Interviewer: What is the target?

Designer: A DUF86 domain-containing protein, or possibly one domain of it, from unclassified Caldilineaceae.

Interviewer: The target sequence is: MSTNDDNVRLVAMGVYATKAIKILGTTGQDELEQNEMMQFALIKLVEIVGEAANCVSEQTRRRYGAIPWTDVIGMRHRLVHDYEAIDLGMVRATVVDDLPALIENLRAIVGEGVADLAFPRTGP

The starting design, a 63-residue minibinder, is: MTKKEIEEKIDEIASEFAERMKENPGKAEEIFEEFMDKISEDFEGADLGELAFEKLLEYLFDL

The predicted pose of the binder on its target:
């Protein structure tokens, strides 16, 4: 089992970001506020994206500086106000605004040298 | 245990835990932690967390 390399982490970031976008779908703020399971899933997925980004080497992060690495790694911190209050507006905004931008940056990286590791298209 | 047998067992566990989460959404985080602990215990030494989580999501949502 050869690799724990940066490309695996870059692909994971895209895969989990895509899942979050699919799960949210067209769900509005009011509907999200009443769907505790979706709230949990989206927060967990954002956390996983940030953790994968944190595992990418500093060398690779410098190479792909168009990605706002500090913001991506720290996304989960912005989802929480005070000690424990979840900011569901920020959760939704992160998935709607920040994750698509991240995916676009990741596609450019994959297209430059890891075409075989392209993100999964859509599920069924 | 074969790869197929592992995947079938994870699928079975994921289905069971997804049902529990649907029945009690307010405890989703607690039930999720139990799920991940069970995967870790049942498949000691294997890095199956990502596969298990993906299967759980498939049962919770239409992915």
């Amino acid at each position: 089992m050869s690799t724990n390399d940066d490309n695996v982490r870059l692909v994971a970031m895209g895969v989990y970001a895509t899942k979050a976008i699919k799960i949210l779908g067209t769900t509005g703020q009011d509907e999200l506020e009443q769907n505790e399971m979706m709230q949990f899933a989206l927060i967990k997925l954002v956390e996983i994206v940030g953790e994968a980004a944190n595992c990418v080497s500093e060398q690779t992060r410098r190479r792909y500086g168009a990605i706002p690495w500090t913001d991506v790694i720290g996304m989960r911190h912005r989802l929480v106000h005070d000690y424990e209050a979840i900011d569901l507006g920020m959760v939704r905004a992160t998935v709607v605004d920040d994750l698509p931008a991240l995916i676009e940056n990741l596609r450019a990286i994959v297209g430059e040298g890891v075409a075989d590791l392209a993100f999964p298209r859509t599920g069924p | 245990m074969t790869k197929k047998e592992i995947e079938e067992k994870i699928d079975e566990i994921a289905s069971e835990f997804a049902e529990r989460m649907k029945e009690n959404p307010g405890k989703a985080e607690e039930i999720f932690e139990e799920f991940m602990d069970k995967i870790s215990e049942d498949f000691e030494g294997a890095d199956l967390g990502e596969l298990a989580f993906e299967k759980l999501l498939e049962y919770l949502f239409d992915l």

Where does it sit?

Designer: Against a helical surface, where the target's Tyr16, Ile23, Met37, Met38, Phe40, Ala41, Leu45 and Ile48 form a largely nonpolar patch alongside Lys19, Glu36 and Lys44. All structures and binding effects here come from computation, not measurement.

Interviewer: Before I put M21F, E50M, E54Y and F61Y on the order sheet as one variant, do they hurt binding?

Designer: Yes, predicted binding suffers badly. In the parent sequence, these positions touch the target's Met37 and Phe40 from helix 1, and Tyr16, Lys19 and the patch around Met38 from helix 3. The variant has no reliable placement, and no single mutation can be blamed.

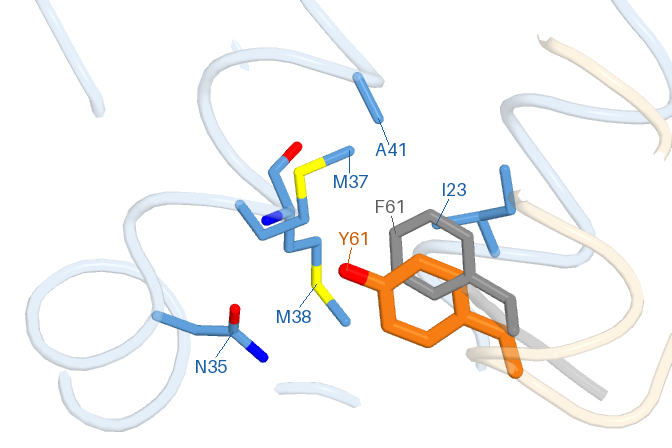
F61Y near the target's Ile23, Met37, Met38 and Ala41, with the old side chain gray, the new one orange and target residues blue. The close-ups each come from a single predicted structure, whose polar contacts are dashed; the text goes by what most predictions agree on, which may be fewer bonds.

Interviewer: In what direction, if any, would M21W with K22H move binding?

Designer: Sharply downward, by prediction. In helix 1, Trp21 keeps methionine's contacts with the target's Met37 and Phe40, and His22 rests against Met37, which lysine only grazed. These contacts don't explain the loss.

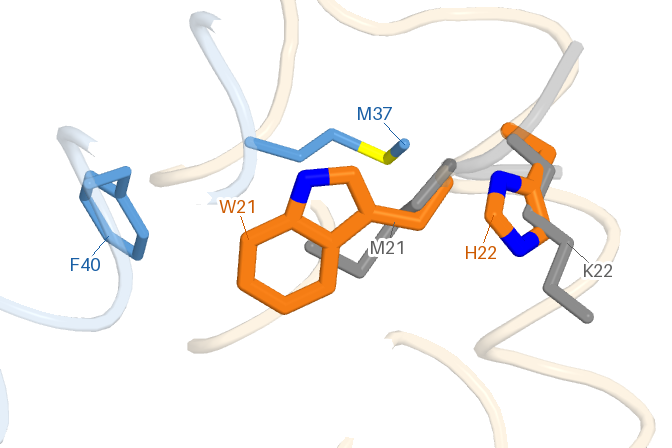
M21W and K22H beside the target's Met37 and Phe40.

Interviewer: Should F32I be considered a downgrade from the parent sequence?

Designer: Yes, a large predicted downgrade. Phe32, in helix 2, lies against the target's Phe40 and Lys44, whereas the isoleucine variant finds no dependable position. A branched side chain may be a poor substitute for a flat ring there.

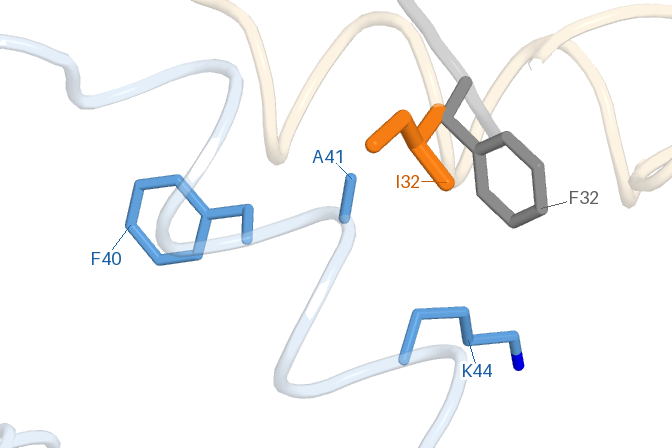
F32I with the target's Phe40, Ala41 and Lys44.

Interviewer: Comment on whether F53Y favours or disfavours binding.

Designer: It strongly disfavours binding in the model. Phe53, in helix 3, nestles among the target's Tyr16, Lys44, Leu45 and Ile48. Tyrosine loses Tyr16, keeps the others and hydrogen-bonds to the backbone of Ala41. That bond may not repay the cost of putting a hydroxyl in greasy surroundings.

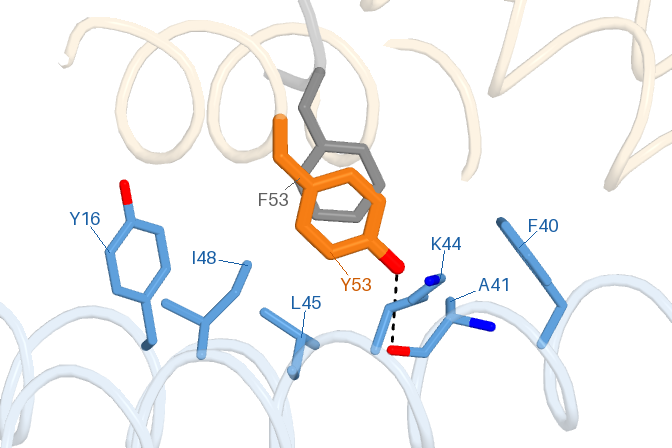
F53Y among the target's Tyr16, Ala41, Lys44, Leu45 and Ile48.

Interviewer: Does F32V undermine what the parent sequence does well?

Designer: Yes, it is predicted to undermine binding severely. As with isoleucine, no trustworthy complex emerges. Valine is smaller still, and probably cannot replace the ring's contact with the target's Phe40 and Lys44.

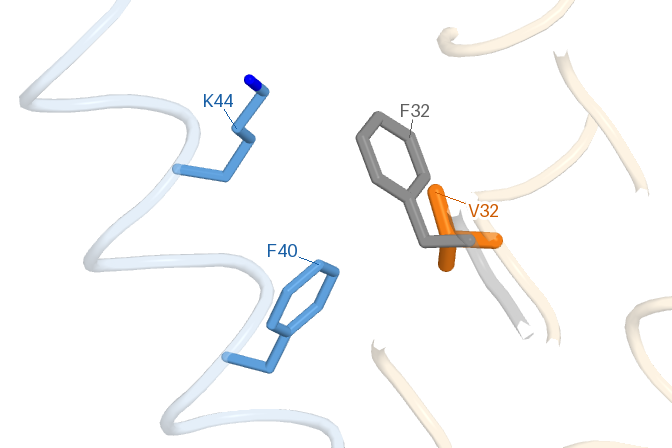
F32V beside the target's Phe40 and Lys44.

Interviewer: How does binding shift, if at all, with F32Y, E50A, L57M and L63E together?

Designer: Predicted binding hardly shifts. Tyr32 keeps a ring against the target's Phe40 and Lys44, while Ala50 only brushes Tyr16. Met57 trades Ile23 and Leu45 for Lys19, which the binder's Glu54 releases, and Glu63 lets go of Ile23. Gains and losses could be cancelling, so the parent sequence stays.

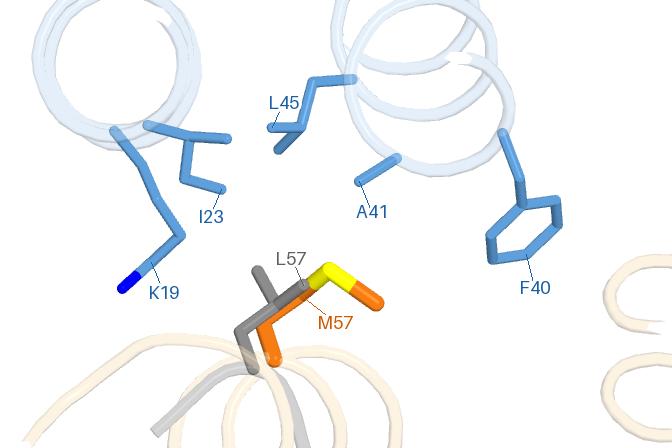
L57M near the target's Lys19, Ile23 and Leu45.

Interviewer: Before I order F53L, does it hurt binding?

Designer: Yes, binding is expected to suffer. Leucine keeps the target's Tyr16 but loses Lys44, Leu45 and Ile48. Being nonpolar seems insufficient without the ring's reach.

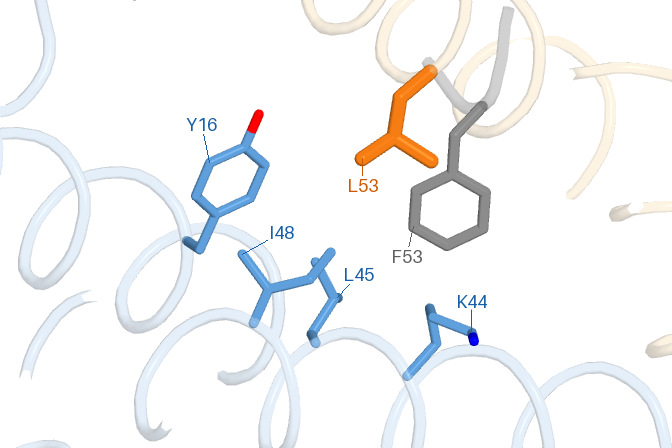
F53L with the target's Tyr16, Lys44, Leu45 and Ile48.

Interviewer: Which way would K22I with E29T move binding?

Designer: Downward, in the prediction. Ile22 skims the target's Met37 just as lysine did. In helix 2, Glu29 leaned on the target's Phe40, which the shorter threonine scarcely reaches. That may contribute, though the mutations aren't separated.

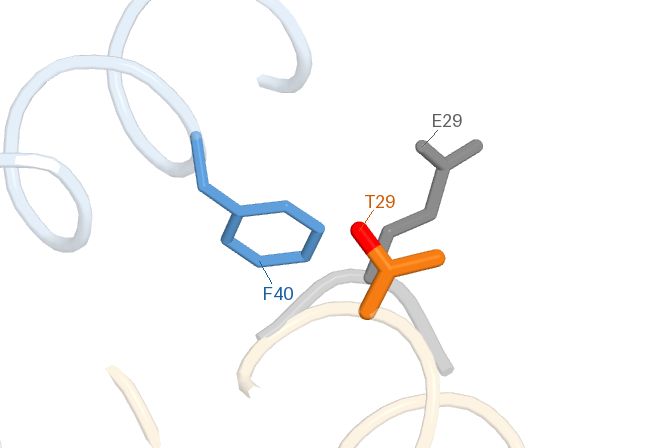
E29T beside the target's Phe40.

Interviewer: Is F53R a downgrade?

Designer: Yes, a steep one as modelled. Arginine keeps only Ile48 of the old partners and forms a salt bridge with the target's Glu51. The binder's Glu29 and Glu50 gain bridges to Lys44 and Arg9, while its Glu54 leaves Lys19 and its Leu57 leaves Ile23. Charge pairs apparently cannot replace the nonpolar fit.

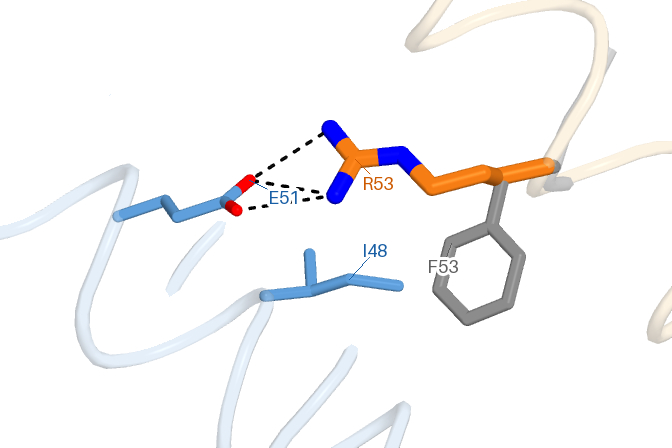
F53R with the target's Ile48 and Glu51, the old binder laid onto the new pose.

Interviewer: Comment on whether E58Y with L63V favours binding.

Designer: The pair favours predicted binding, and this variant becomes the parent sequence. At the binder's tail, Val63 touches the target's Lys22 as well as leucine's old partner, Ile23, although the binder's Leu57 slips off Ile23. Position 58, in helix 3, makes no lasting target contact before or after. The tail contact may help, but neither mutation is isolated.

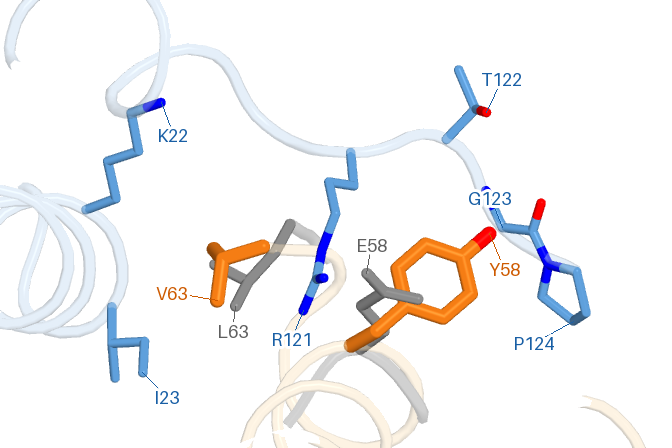
L63V and E58Y with the target's Lys22, Ile23 and Arg121 through Pro124.

Interviewer: Do D11L, F32Y, E50T and L57R together undermine the new parent sequence?

Designer: Yes, heavily, according to the prediction, which yields no credible arrangement. The binder's Asp11 had no stable target contact, Phe32 met Phe40 and Lys44, Glu50 grazed Tyr16, and Leu57 met Leu45. Tyr32 was tolerated in other company, so a charge beside the target's Leu45 is one suspect, though unproven.

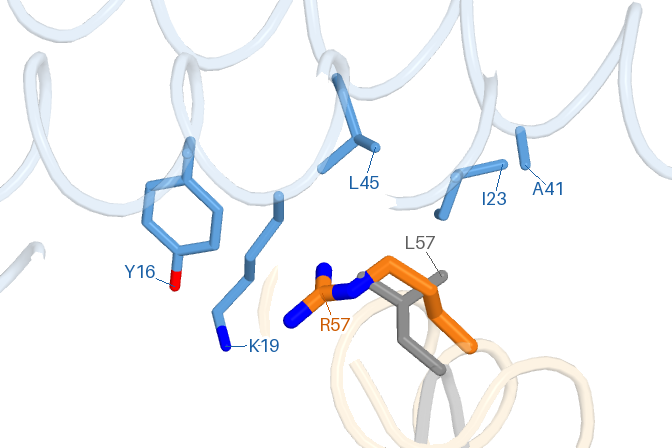
L57R near the target's Lys19, Ile23 and Leu45.

Interviewer: How does binding shift with F32H?

Designer: It shifts upward in the model, so His32 is carried forward. Histidine keeps the target's Phe40 but loses Lys44. The binder's Phe53 gains Phe40 and its Lys22 gains Met37, while its Ala28 leaves Met37 and its Glu29 leaves Phe40. Given the isoleucine and valine results, a flat ring seems to matter, and a smaller one may let its neighbours settle better.

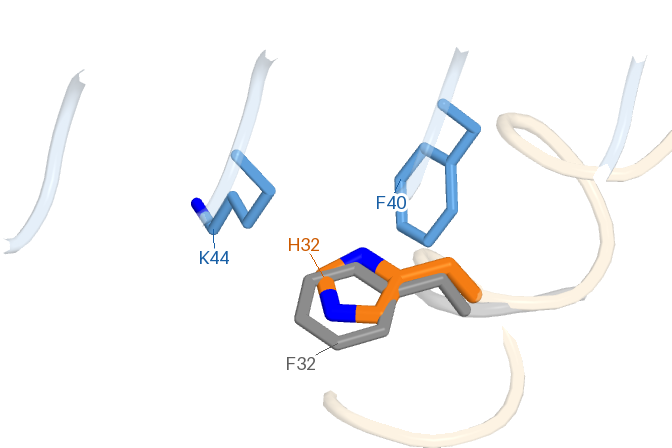
F32H beside the target's Phe40 and Lys44.

Interviewer: Before I order P25K, A28F, E54K and L57Y together, do they hurt binding?

Designer: Yes, computed binding suffers greatly. Lys25, in a loop, meets the target's Met37, which proline only brushed. Phe28 adds Met37 and Ala41 to alanine's Phe40 contact, and Tyr57 retains Ile23 and Leu45. However, Lys54 loses glutamate's hydrogen bond to Tyr16.

Elsewhere, the binder's Glu29 pairs with Arg76 and its Phe53 regains Tyr16, but its Met21 leaves Met37, His32 leaves Phe40, and Gly26 loses its backbone hydrogen bond to Glu36. The added bulk may displace existing contacts.

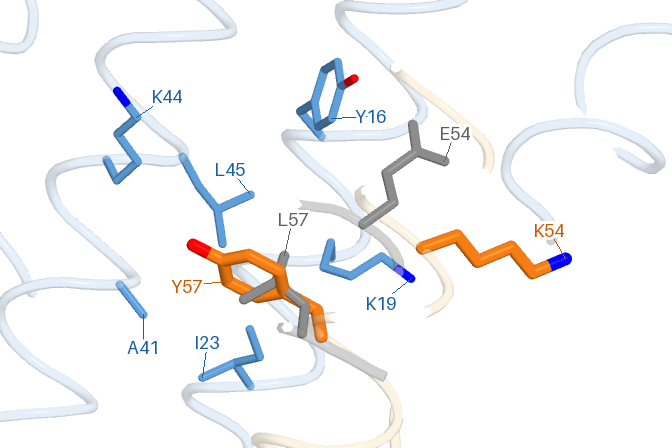
L57Y and E54K with the target's Tyr16, Lys19, Ile23 and Leu45.

Interviewer: In what direction would P25I, E50L, F53H and F61Y together move binding?

Designer: Far downward, as predicted, with no convincing docked structure. The binder's Pro25 lay at the edge of the interface and its Glu50 met Tyr16. Phe53 and Phe61 both sat in nonpolar patches of the target, so making those rings more polar is a plausible cause, though not an isolated one.

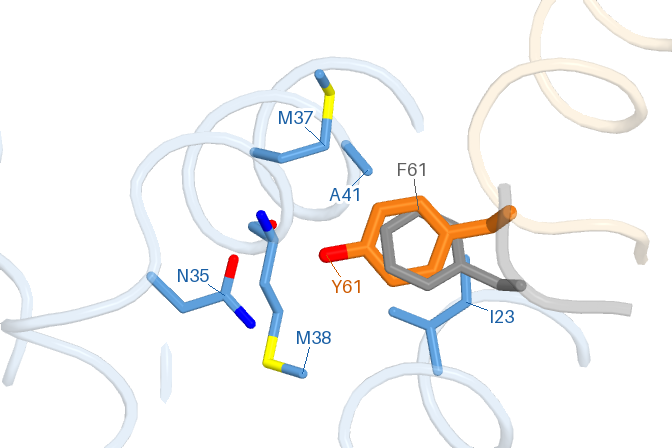
F61Y near the target's Ile23, Met37, Met38 and Ala41.

Interviewer: Is the variant with P25W, A28D, E50I and L57W a downgrade?

Designer: Yes, a major predicted downgrade, and its position on the target is uncertain. It puts a charge where the binder's Ala28 met Phe40, an isoleucine where Glu50 met Tyr16, and tryptophans in the loop and where Leu57 met Ile23 and Leu45. Crowding or a buried charge could be responsible.

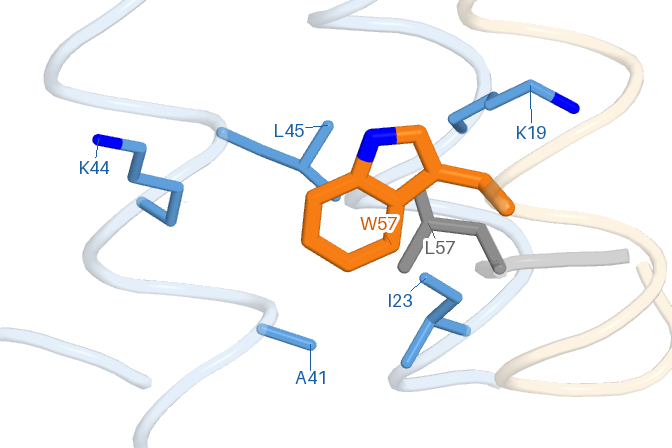
L57W near the target's Lys19, Ile23 and Leu45.

Interviewer: Comment on whether M21I, E33R, E50L and Y59H together favour binding.

Designer: They favour it in the model, and all are kept. Leu50 reaches the target's Ile48 as well as Tyr16, a nonpolar pair that plausibly suits leucine better than glutamate. Ile21 keeps Met37 but drops Phe40, and the binder's Lys22 leaves Met37. Positions 33 and 59 have no persistent target contact either way. Leu50 also appeared in a much poorer variant, so the credit belongs to the combination.

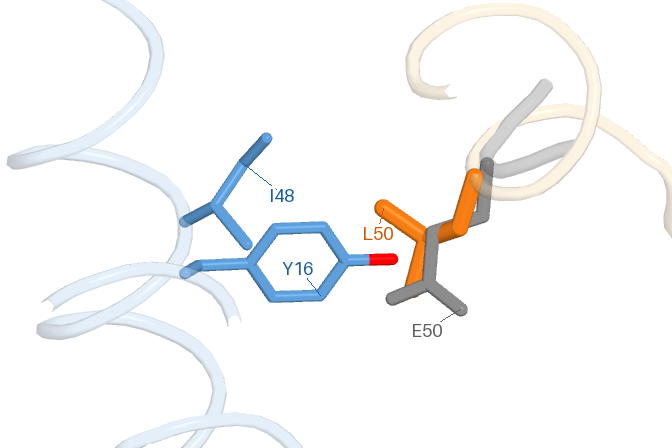
E50L beside the target's Tyr16 and Ile48.

Interviewer: Which design is best overall?

Designer: That last variant, carrying M21I, F32H, E33R, E50L, E58Y, Y59H and L63V. It is predicted to bind far better than the starting design, with a confidently modelled interface.

Its sequence is: MTKKEIEEKIDEIASEFAERIKENPGKAEEIHREFMDKISEDFEGADLGLLAFEKLLYHLFDV

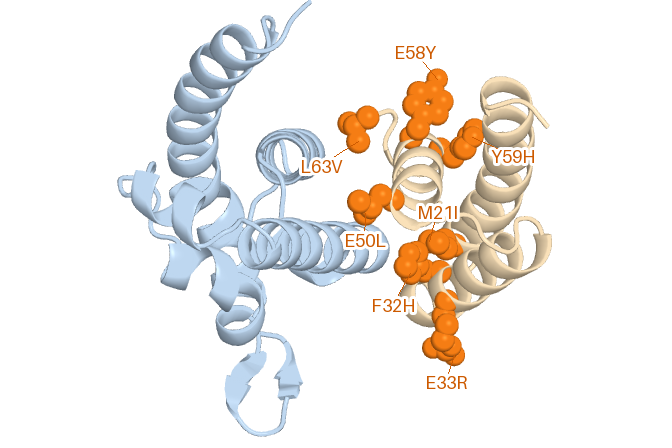
The final complex, with the target pale blue, the binder pale orange and side chains that differ from the start as orange spheres.

Interviewer: What does this target want from a binder?

Designer: The predictions favour a largely nonpolar helix 3. Phenylalanine at 53 sits against the target's Phe40, Lys44, Leu45 and Ile48, and every replacement tried fares worse. Phe61 covers Ile23, Met37, Met38 and Ala41. Leucines at 50, 57 and 60 and valine at 63 extend that face, while Glu54 hydrogen-bonds to the target's Tyr16.

Position 32 prefers a flat ring, with histidine best, against the target's Phe40 and, in the final model, Lys44 again. Nearby, the binder's small Ala28 meets Phe40, Ile21 meets Met37, and the Gly26 backbone bonds to Glu36.

The predictions argue against isoleucine or valine at 32, and against trading the fit at 53 for hydrogen bonds or salt bridges. Large aromatics at 21, 28 or 57 and tyrosine at 61 also look risky, though that evidence comes only from combined mutations.